# Design review: a minibinder for a carboxypeptidase regulatory-like domain

The target, from a Planctomycetota protein containing this domain: MSFKTYPTKVTITQKGQPLADASVTLHPLDPNGRGAQGKTDASGVAVMKSFGEGGAMAEGAMPGKYKVLVSKVLVPAGATATEGSDYDAAQSASADPYASAPKPLLPPKYNSWQQTPFECEVKESGPNEFTFDIPE

The starting binder, 84 residues long: GLKEIFKRAIKIIEKNKGIKVDKDNPALLQDEKAPNFYELVFLSKELSKDDPDIRDLYIFYIIKRGKRLNIYYYDGDKVSFFSE

The target site spans a strand surface bearing Thr25, His27, Gln37 and Phe51, a nonpolar stretch from Val73 to Ala79, a proline-rich segment from Pro97 to Pro104, and Trp113 and Gln114. All structures and binding outcomes here are predictions, and none has been measured. Each step makes substitutions in the binder and is compared with the best design so far.

## The surface around target His27 and Pro28

As far as predicted binding goes, step 1, with Leu43→Tyr, Arg55→Leu and Arg65→Ala, is strongly detrimental. Tyr43 extends its packing beyond target Pro28 to His27, Gly35 and Phe51. Leu55 keeps the backbone hydrogen bond to target His27 but loses Pro31, and Ala65 gives up most of a set of glancing contacts. Wider packing at position 43 does not rescue the combination.

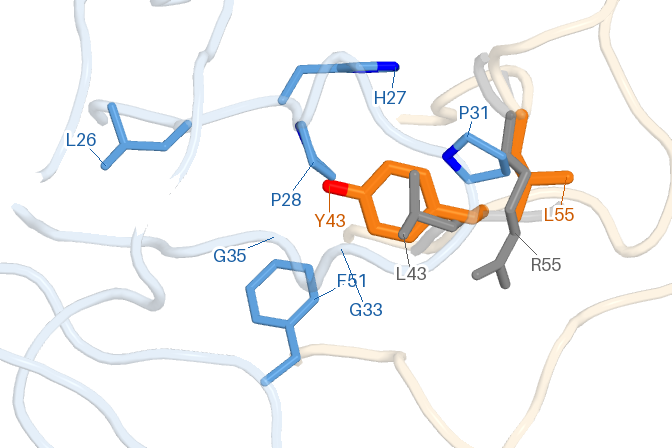
Leu43→Tyr and Arg55→Leu near target His27, Pro28 and Pro31, with old side chains gray, new ones orange and target residues blue. Throughout, dashed lines are the polar contacts of just the one model drawn; the text follows the consensus of the predictions, so the two can differ.

Step 2 evaluates Ala34→Val, Asp53→Ser and Leu57→Asn, and the result is a looser predicted binder. Val34 shifts from target Ala79 to Val75, and binder Asn36 loses its hold on Ala79. Ser53 remains peripheral. Asn57 trades target Thr25 for Leu69, placing a polar amide where a hydrocarbon may fit better.

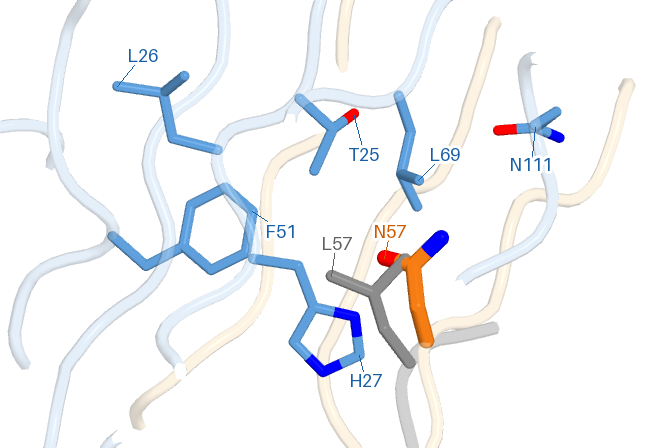
Leu57→Asn beside target Thr25, His27 and Leu69.

In step 3, the Leu43→Phe and Phe81→Tyr variant looks like a setback in the prediction. Tyr81 still packs against target Pro97 and Tyr98. Phe43 reaches the same residues as Tyr43 did, while binder Leu57 loses target Thr25, so a ring at position 43 may crowd its neighbors.

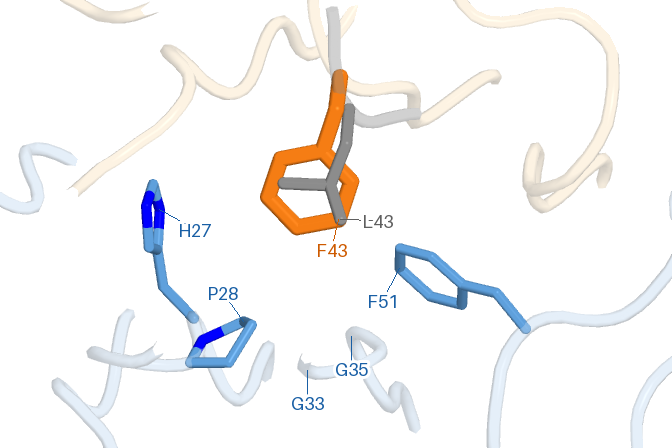
Leu43→Phe among target His27, Pro28, Gly35 and Phe51.

## The aromatic residues around target Pro102

The model says that step 4, Ser48→His, Asp50→Tyr and Tyr61→His, greatly weakens the interface. His48 and Tyr50 make no lasting contact, so Asp50's packing on target Trp113 and hydrogen bond to Gln114 disappear. The smaller, more polar His61 retains target Val73 and Pro102, but binder Phe37 loses Val73. Either region could account for the drop.

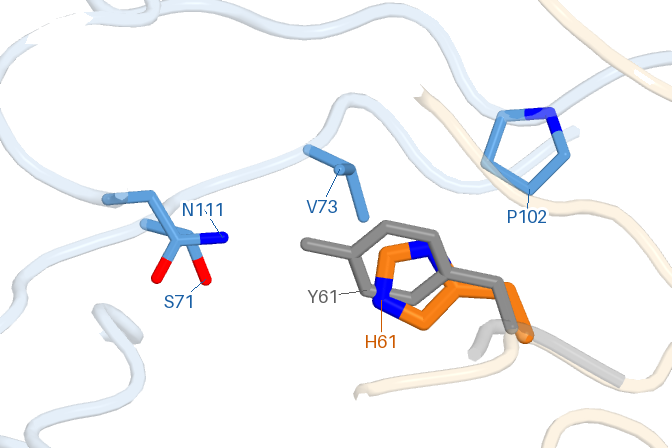
Tyr61→His beside target Val73 and Pro102.

The call for step 5, Arg65→Glu and Tyr72→Arg, is that predicted binding is down. Glu65 loses touch with the target. Arg72 keeps target Ala101 and Pro102 and hydrogen-bonds to Ser100, but gives up both packing and a backbone hydrogen bond at Pro97. A flat ring plausibly covers these prolines better than a flexible, charged chain.

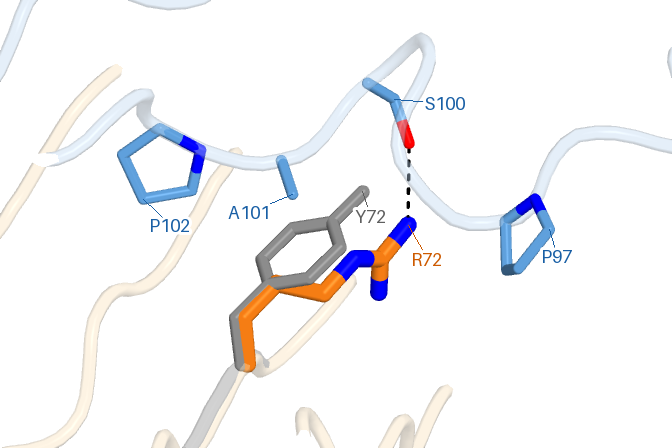
Tyr72→Arg near target Pro97, Ser100, Ala101 and Pro102.

Step 6 modifies the binder through Asn25→Glu, Phe37→Ile and Asp77→Glu, and its predicted affinity falls sharply. Glu25 only grazes target Arg34, where Asn25 packed, and Glu77 makes no stable contact. Ile37 keeps target Val75 but loses Val73 and Pro102, while binder Asn36 releases Ala79 and Ala81. The phenyl ring may both bridge the nonpolar patches and position the neighboring loop.

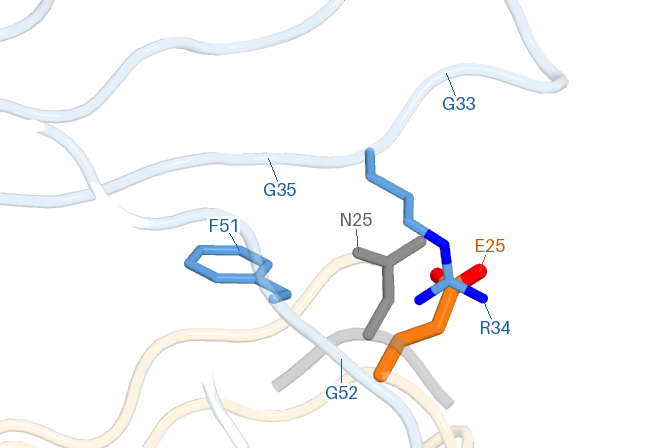
Asn25→Glu near target Arg34, Phe51 and Gly52.

For predicted binding, step 7, with Asp53→Leu, Gly66→Ala and Tyr74→Met, is highly detrimental. The variant cannot be placed reliably on the target, so its contacts are unknown. Methionine lacks the hydroxyl with which Tyr74 can hydrogen-bond to the backbone of target Pro102, though losing a flexible loop glycine could also matter.

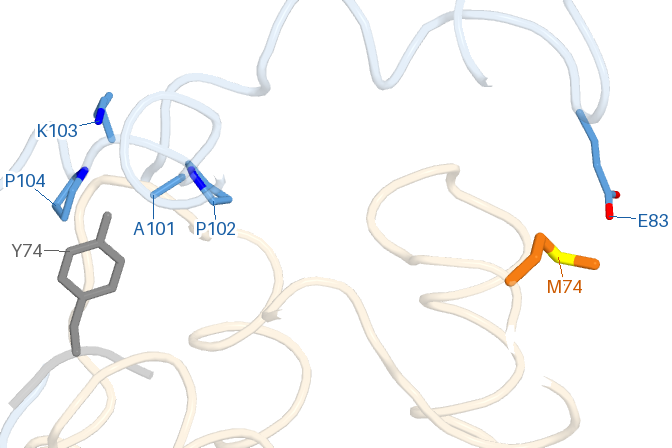
Tyr74→Met near target Pro102 and Pro104, with the variant overlaid on the earlier design's pose.

## The target's strands and the rim of the site

Under evaluation in step 8 are Phe6→Met, Glu39→Gln and Asp53→Ser, which give a tighter predicted binder. Met6 packs on target Gly55, whereas Phe6 had no lasting contact. Gln39 keeps the hydrogen bond to target Ser23 without carrying a charge, though the one to Gln37 drops out. Ser53 removes an acid near target Asp30, but it also appeared in step 2, so credit stays with the group. All three substitutions carry forward.

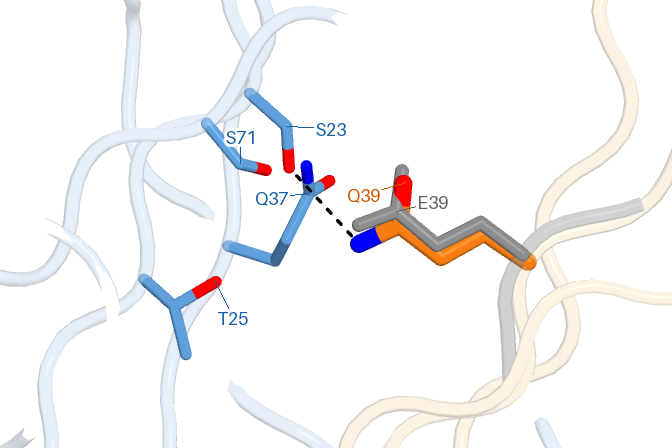
Glu39→Gln beside target Ser23, Thr25 and Gln37.

Step 9's variant, Asp24→Tyr, Ser80→Tyr and Phe81→Trp, looks like a large step backward in the model. Neither tyrosine engages the target, and Trp81 reaches only the same Pro97 and Tyr98. Position 24 loses its backbone hydrogen bond to target Glu53, and nearby packing on Phe51, Gly55 and Met57 loosens. The added bulk seems to disturb that edge.

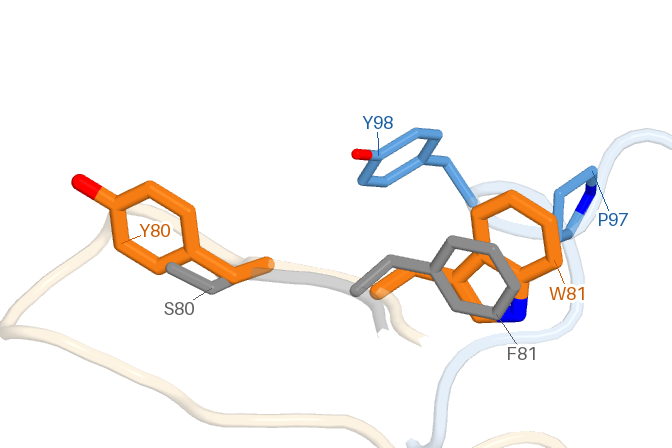
Phe81→Trp and Ser80→Tyr near target Pro97 and Tyr98.

According to the model, step 10, Pro26→Val and Leu29→Phe, strengthens the interface. Val26 packs on target Gly54 in place of proline's backbone hydrogen bond to Gly55, and the larger Phe29 reaches Met57 as well as Gln37. Binder Lys23 and Asp24 form new backbone hydrogen bonds to target Gly54 and Arg34, suggesting that removing proline lets this segment settle differently. Both substitutions carry forward.

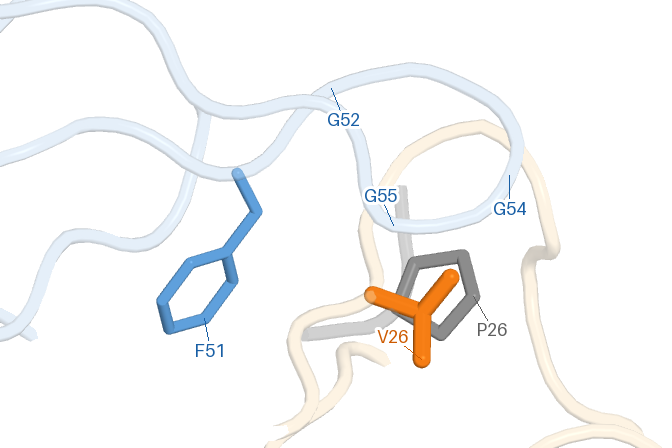
Pro26→Val beside target Phe51, Gly52, Gly54 and Gly55.

## The contacts around target Thr80 and the flanking loops

For step 11, Asn36→Glu, Asp50→Glu and Phe81→Lys, the predicted call is flat. Glu36 replaces hydrogen bonds to target Ala79 and Ala81 with one to the Thr80 backbone, and Glu50 retains Gln114. Lys81 packs on target Tyr98 and hydrogen-bonds to the Pro97 backbone as binder Tyr72 lets go of it. These exchanges appear to balance.

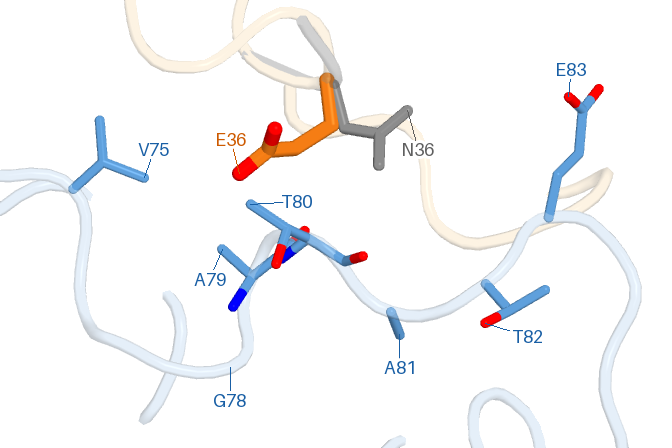
Asn36→Glu beside target Ala79, Thr80 and Ala81.

Step 12 brings Ala34→Tyr, Ile59→Ala and Arg68→Val, and predicted affinity holds steady. Tyr34 adds target Val75 to its contact with Thr80. Ile59 was only brushing the target, and position 68 has no lasting contact before or after. The extra packing yields no net gain.

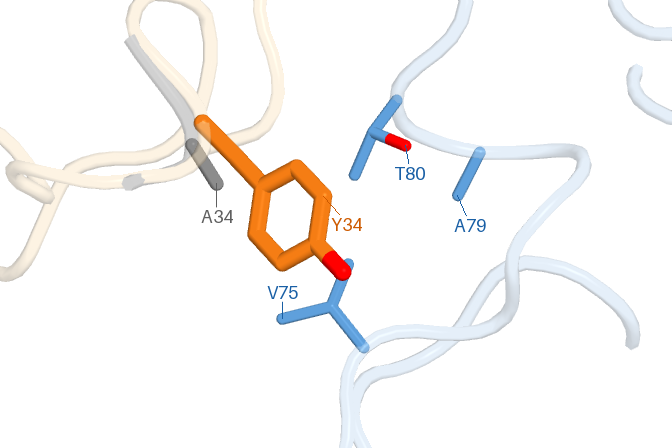
Ala34→Tyr beside target Val75, Ala79 and Thr80.

In terms of predicted binding, step 13, Asp24→Asn and Val41→Phe, is neutral. Asn24 removes a like-charge pairing with target Glu53 and forms a backbone hydrogen bond to it. Phe41 adds target Gln37 to Phe51. Lost contacts with target Ser23, Gly54 and Gly55 may offset these gains.

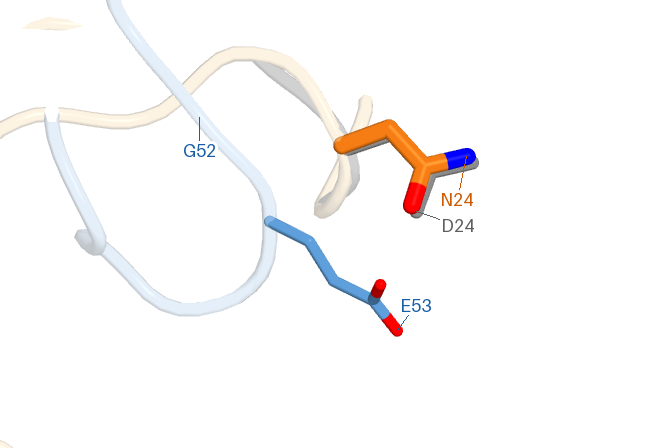
Asp24→Asn near target Gly52 and Glu53.

Step 14 tests Phe29→Glu and Arg65→Lys, giving a binder predicted to be about as tight as the best design so far. Lys65 keeps the hydrogen bond to target Ser100 and packs on Ser92 instead of Tyr87. Glu29 gives up packing on target Gln37 and Met57, which suggests that the ring is dispensable and may not explain step 10.

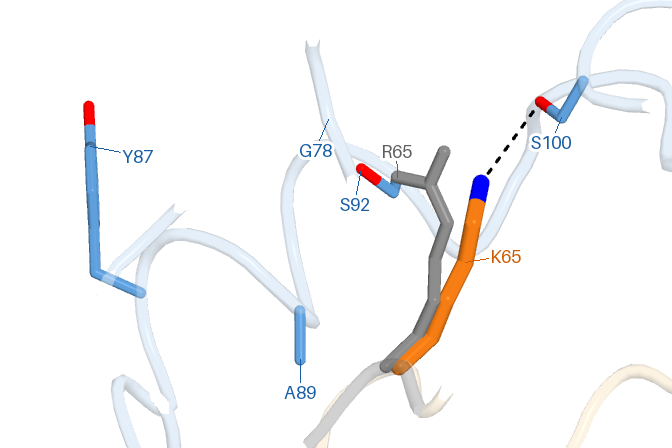
Arg65→Lys near target Tyr87, Ser92 and Ser100.

The step 15 variant, Ser53→Gly, Arg55→Lys and Ser80→Thr, looks like a wash in the prediction. Positions 53 and 80 remain marginal. Lys55 loses the hydrogen bond to target Pro31 but keeps its backbone bond to His27. The lost Pro31 bond alone is therefore an unlikely explanation for step 1.

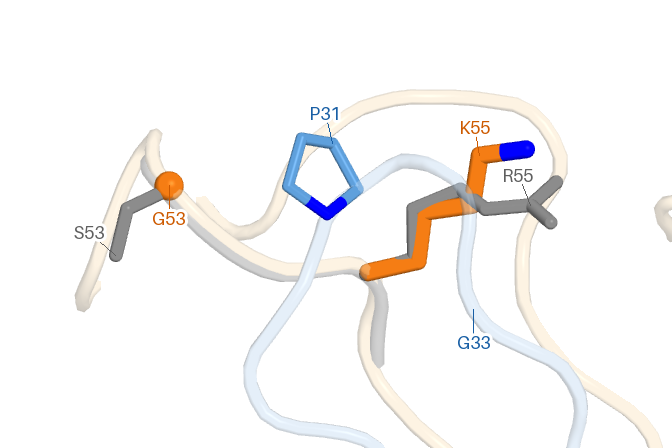
Arg55→Lys and Ser53→Gly near target Pro31 and Gly33.

The model has step 16, Val26→Met and Ala34→Thr, leaving the interface about as strong. Met26 exchanges packing on target Gly54 for a backbone hydrogen bond to Gly52, while Thr34 stays against Thr80. Neither position seems to require a particular side chain.

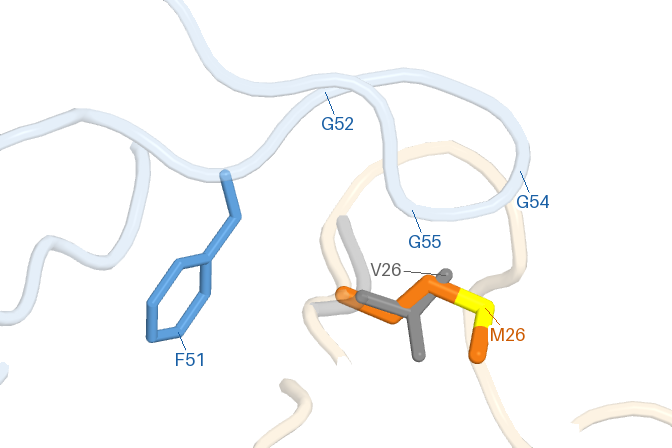
Val26→Met beside target Phe51, Gly52 and Gly54.

## The region around target Thr25, Trp113 and Gln114

With Asp24→Asn and Leu57→Glu in step 17, predicted binding is down. Asn24 retains its backbone hydrogen bond to target Arg34 and was tolerated in step 13. Suspicion falls on Glu57, which keeps target His27 but loses Thr25, as Asn57 did. Partly burying a carboxylate here is probably costly.

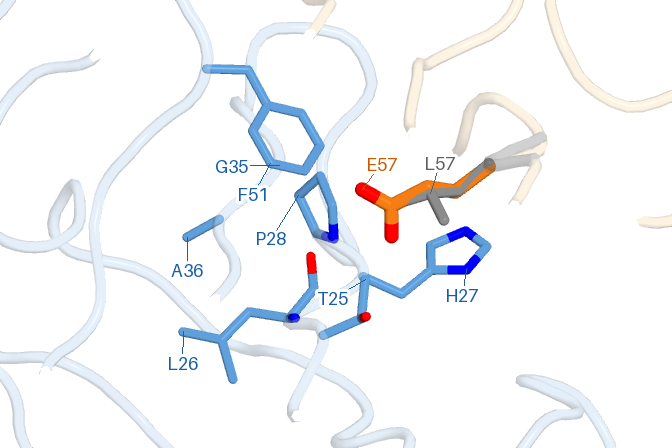
Leu57→Glu near target Thr25, His27 and Phe51.

Through Asn36→Leu and Asp50→Ser in step 18, predicted affinity falls steeply. No trustworthy bound arrangement emerges, so the new contacts cannot be read. Leucine removes an amide from beside target Ala79 and Ala81, and serine may be too short to maintain the hydrogen bond to Gln114.

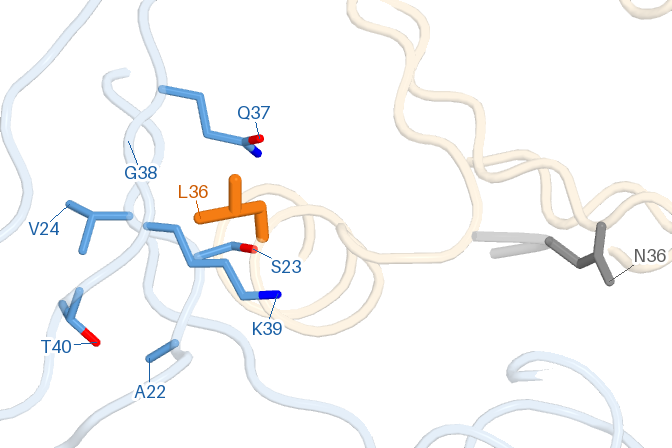
Asn36→Leu, with the variant overlaid on the earlier design's pose and target Ser23, Gln37 and Lys39 drawn.

As for predicted binding, step 19, with Asn36→Leu, Asp50→Glu and Ile54→Met, is neutral. Leu36 keeps the backbone hydrogen bond to target Ala79 and adds packing on Ala81, Glu83 and Asp88. Glu50 holds target Gln114 and packs on Trp113, and Met54 adds His27 to Leu29 and Trp113. Tolerance of Leu36 here points to Ser50 as the likelier problem in step 18, although Met54 could be compensating.

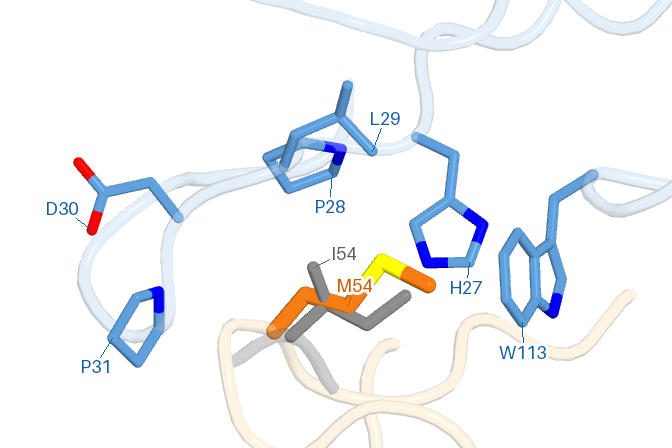
Ile54→Met among target His27, Leu29 and Trp113.

## What the predictions favor at this site

The best design comes from step 10 and carries Phe6→Met, Pro26→Val, Leu29→Phe, Glu39→Gln and Asp53→Ser. Its interface is modelled with confidence, and its predicted binding is far better than that of the start.

Its sequence: GLKEIMKRAIKIIEKNKGIKVDKDNVALFQDEKAPNFYQLVFLSKELSKDDPSIRDLYIFYIIKRGKRLNIYYYDGDKVSFFSE

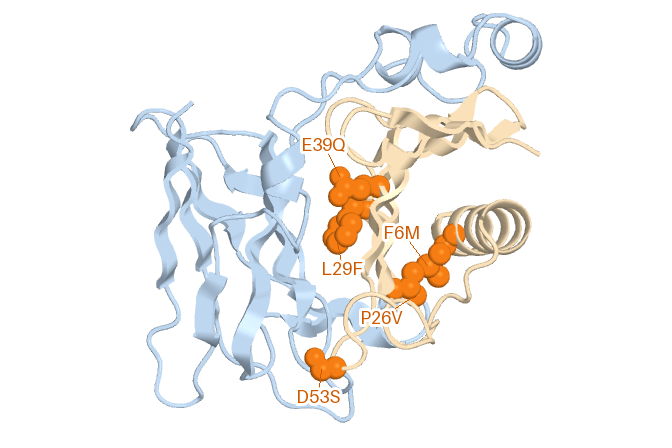
The final complex, with the target pale blue, the binder pale orange and side chains that differ from the start as orange spheres.

Every step changes several residues, so preferences at single positions are inferences. The predictions favor an aromatic cluster of binder Phe37, Tyr61, Tyr72 and Tyr74 around target Pro102, reaching Val73, Val75, Pro97 and Pro104. They favor leucine at binder positions 43 and 57, against target Pro28, Thr25 and His27, and aspartate or glutamate at position 50 to hydrogen-bond with target Gln114.

Along the target's strands and the Gly52 to Gly55 turn, the favored combination is binder Met6, a neutral amide at 39 and a residue other than proline at 26, together with a small, uncharged residue at 53. Binder positions 29, 34 and 36 accept varied chemistry, and lysine can stand in at 55, 65 and 81.

The predictions argue against rings at binder positions 43 and 50, serine at 50, polar residues at 57, and thinning the aromatic cluster. Added aromatic bulk at 24, 80 and 81 also accompanies predicted losses, so a larger side chain or an extra contact is no assurance of a better design.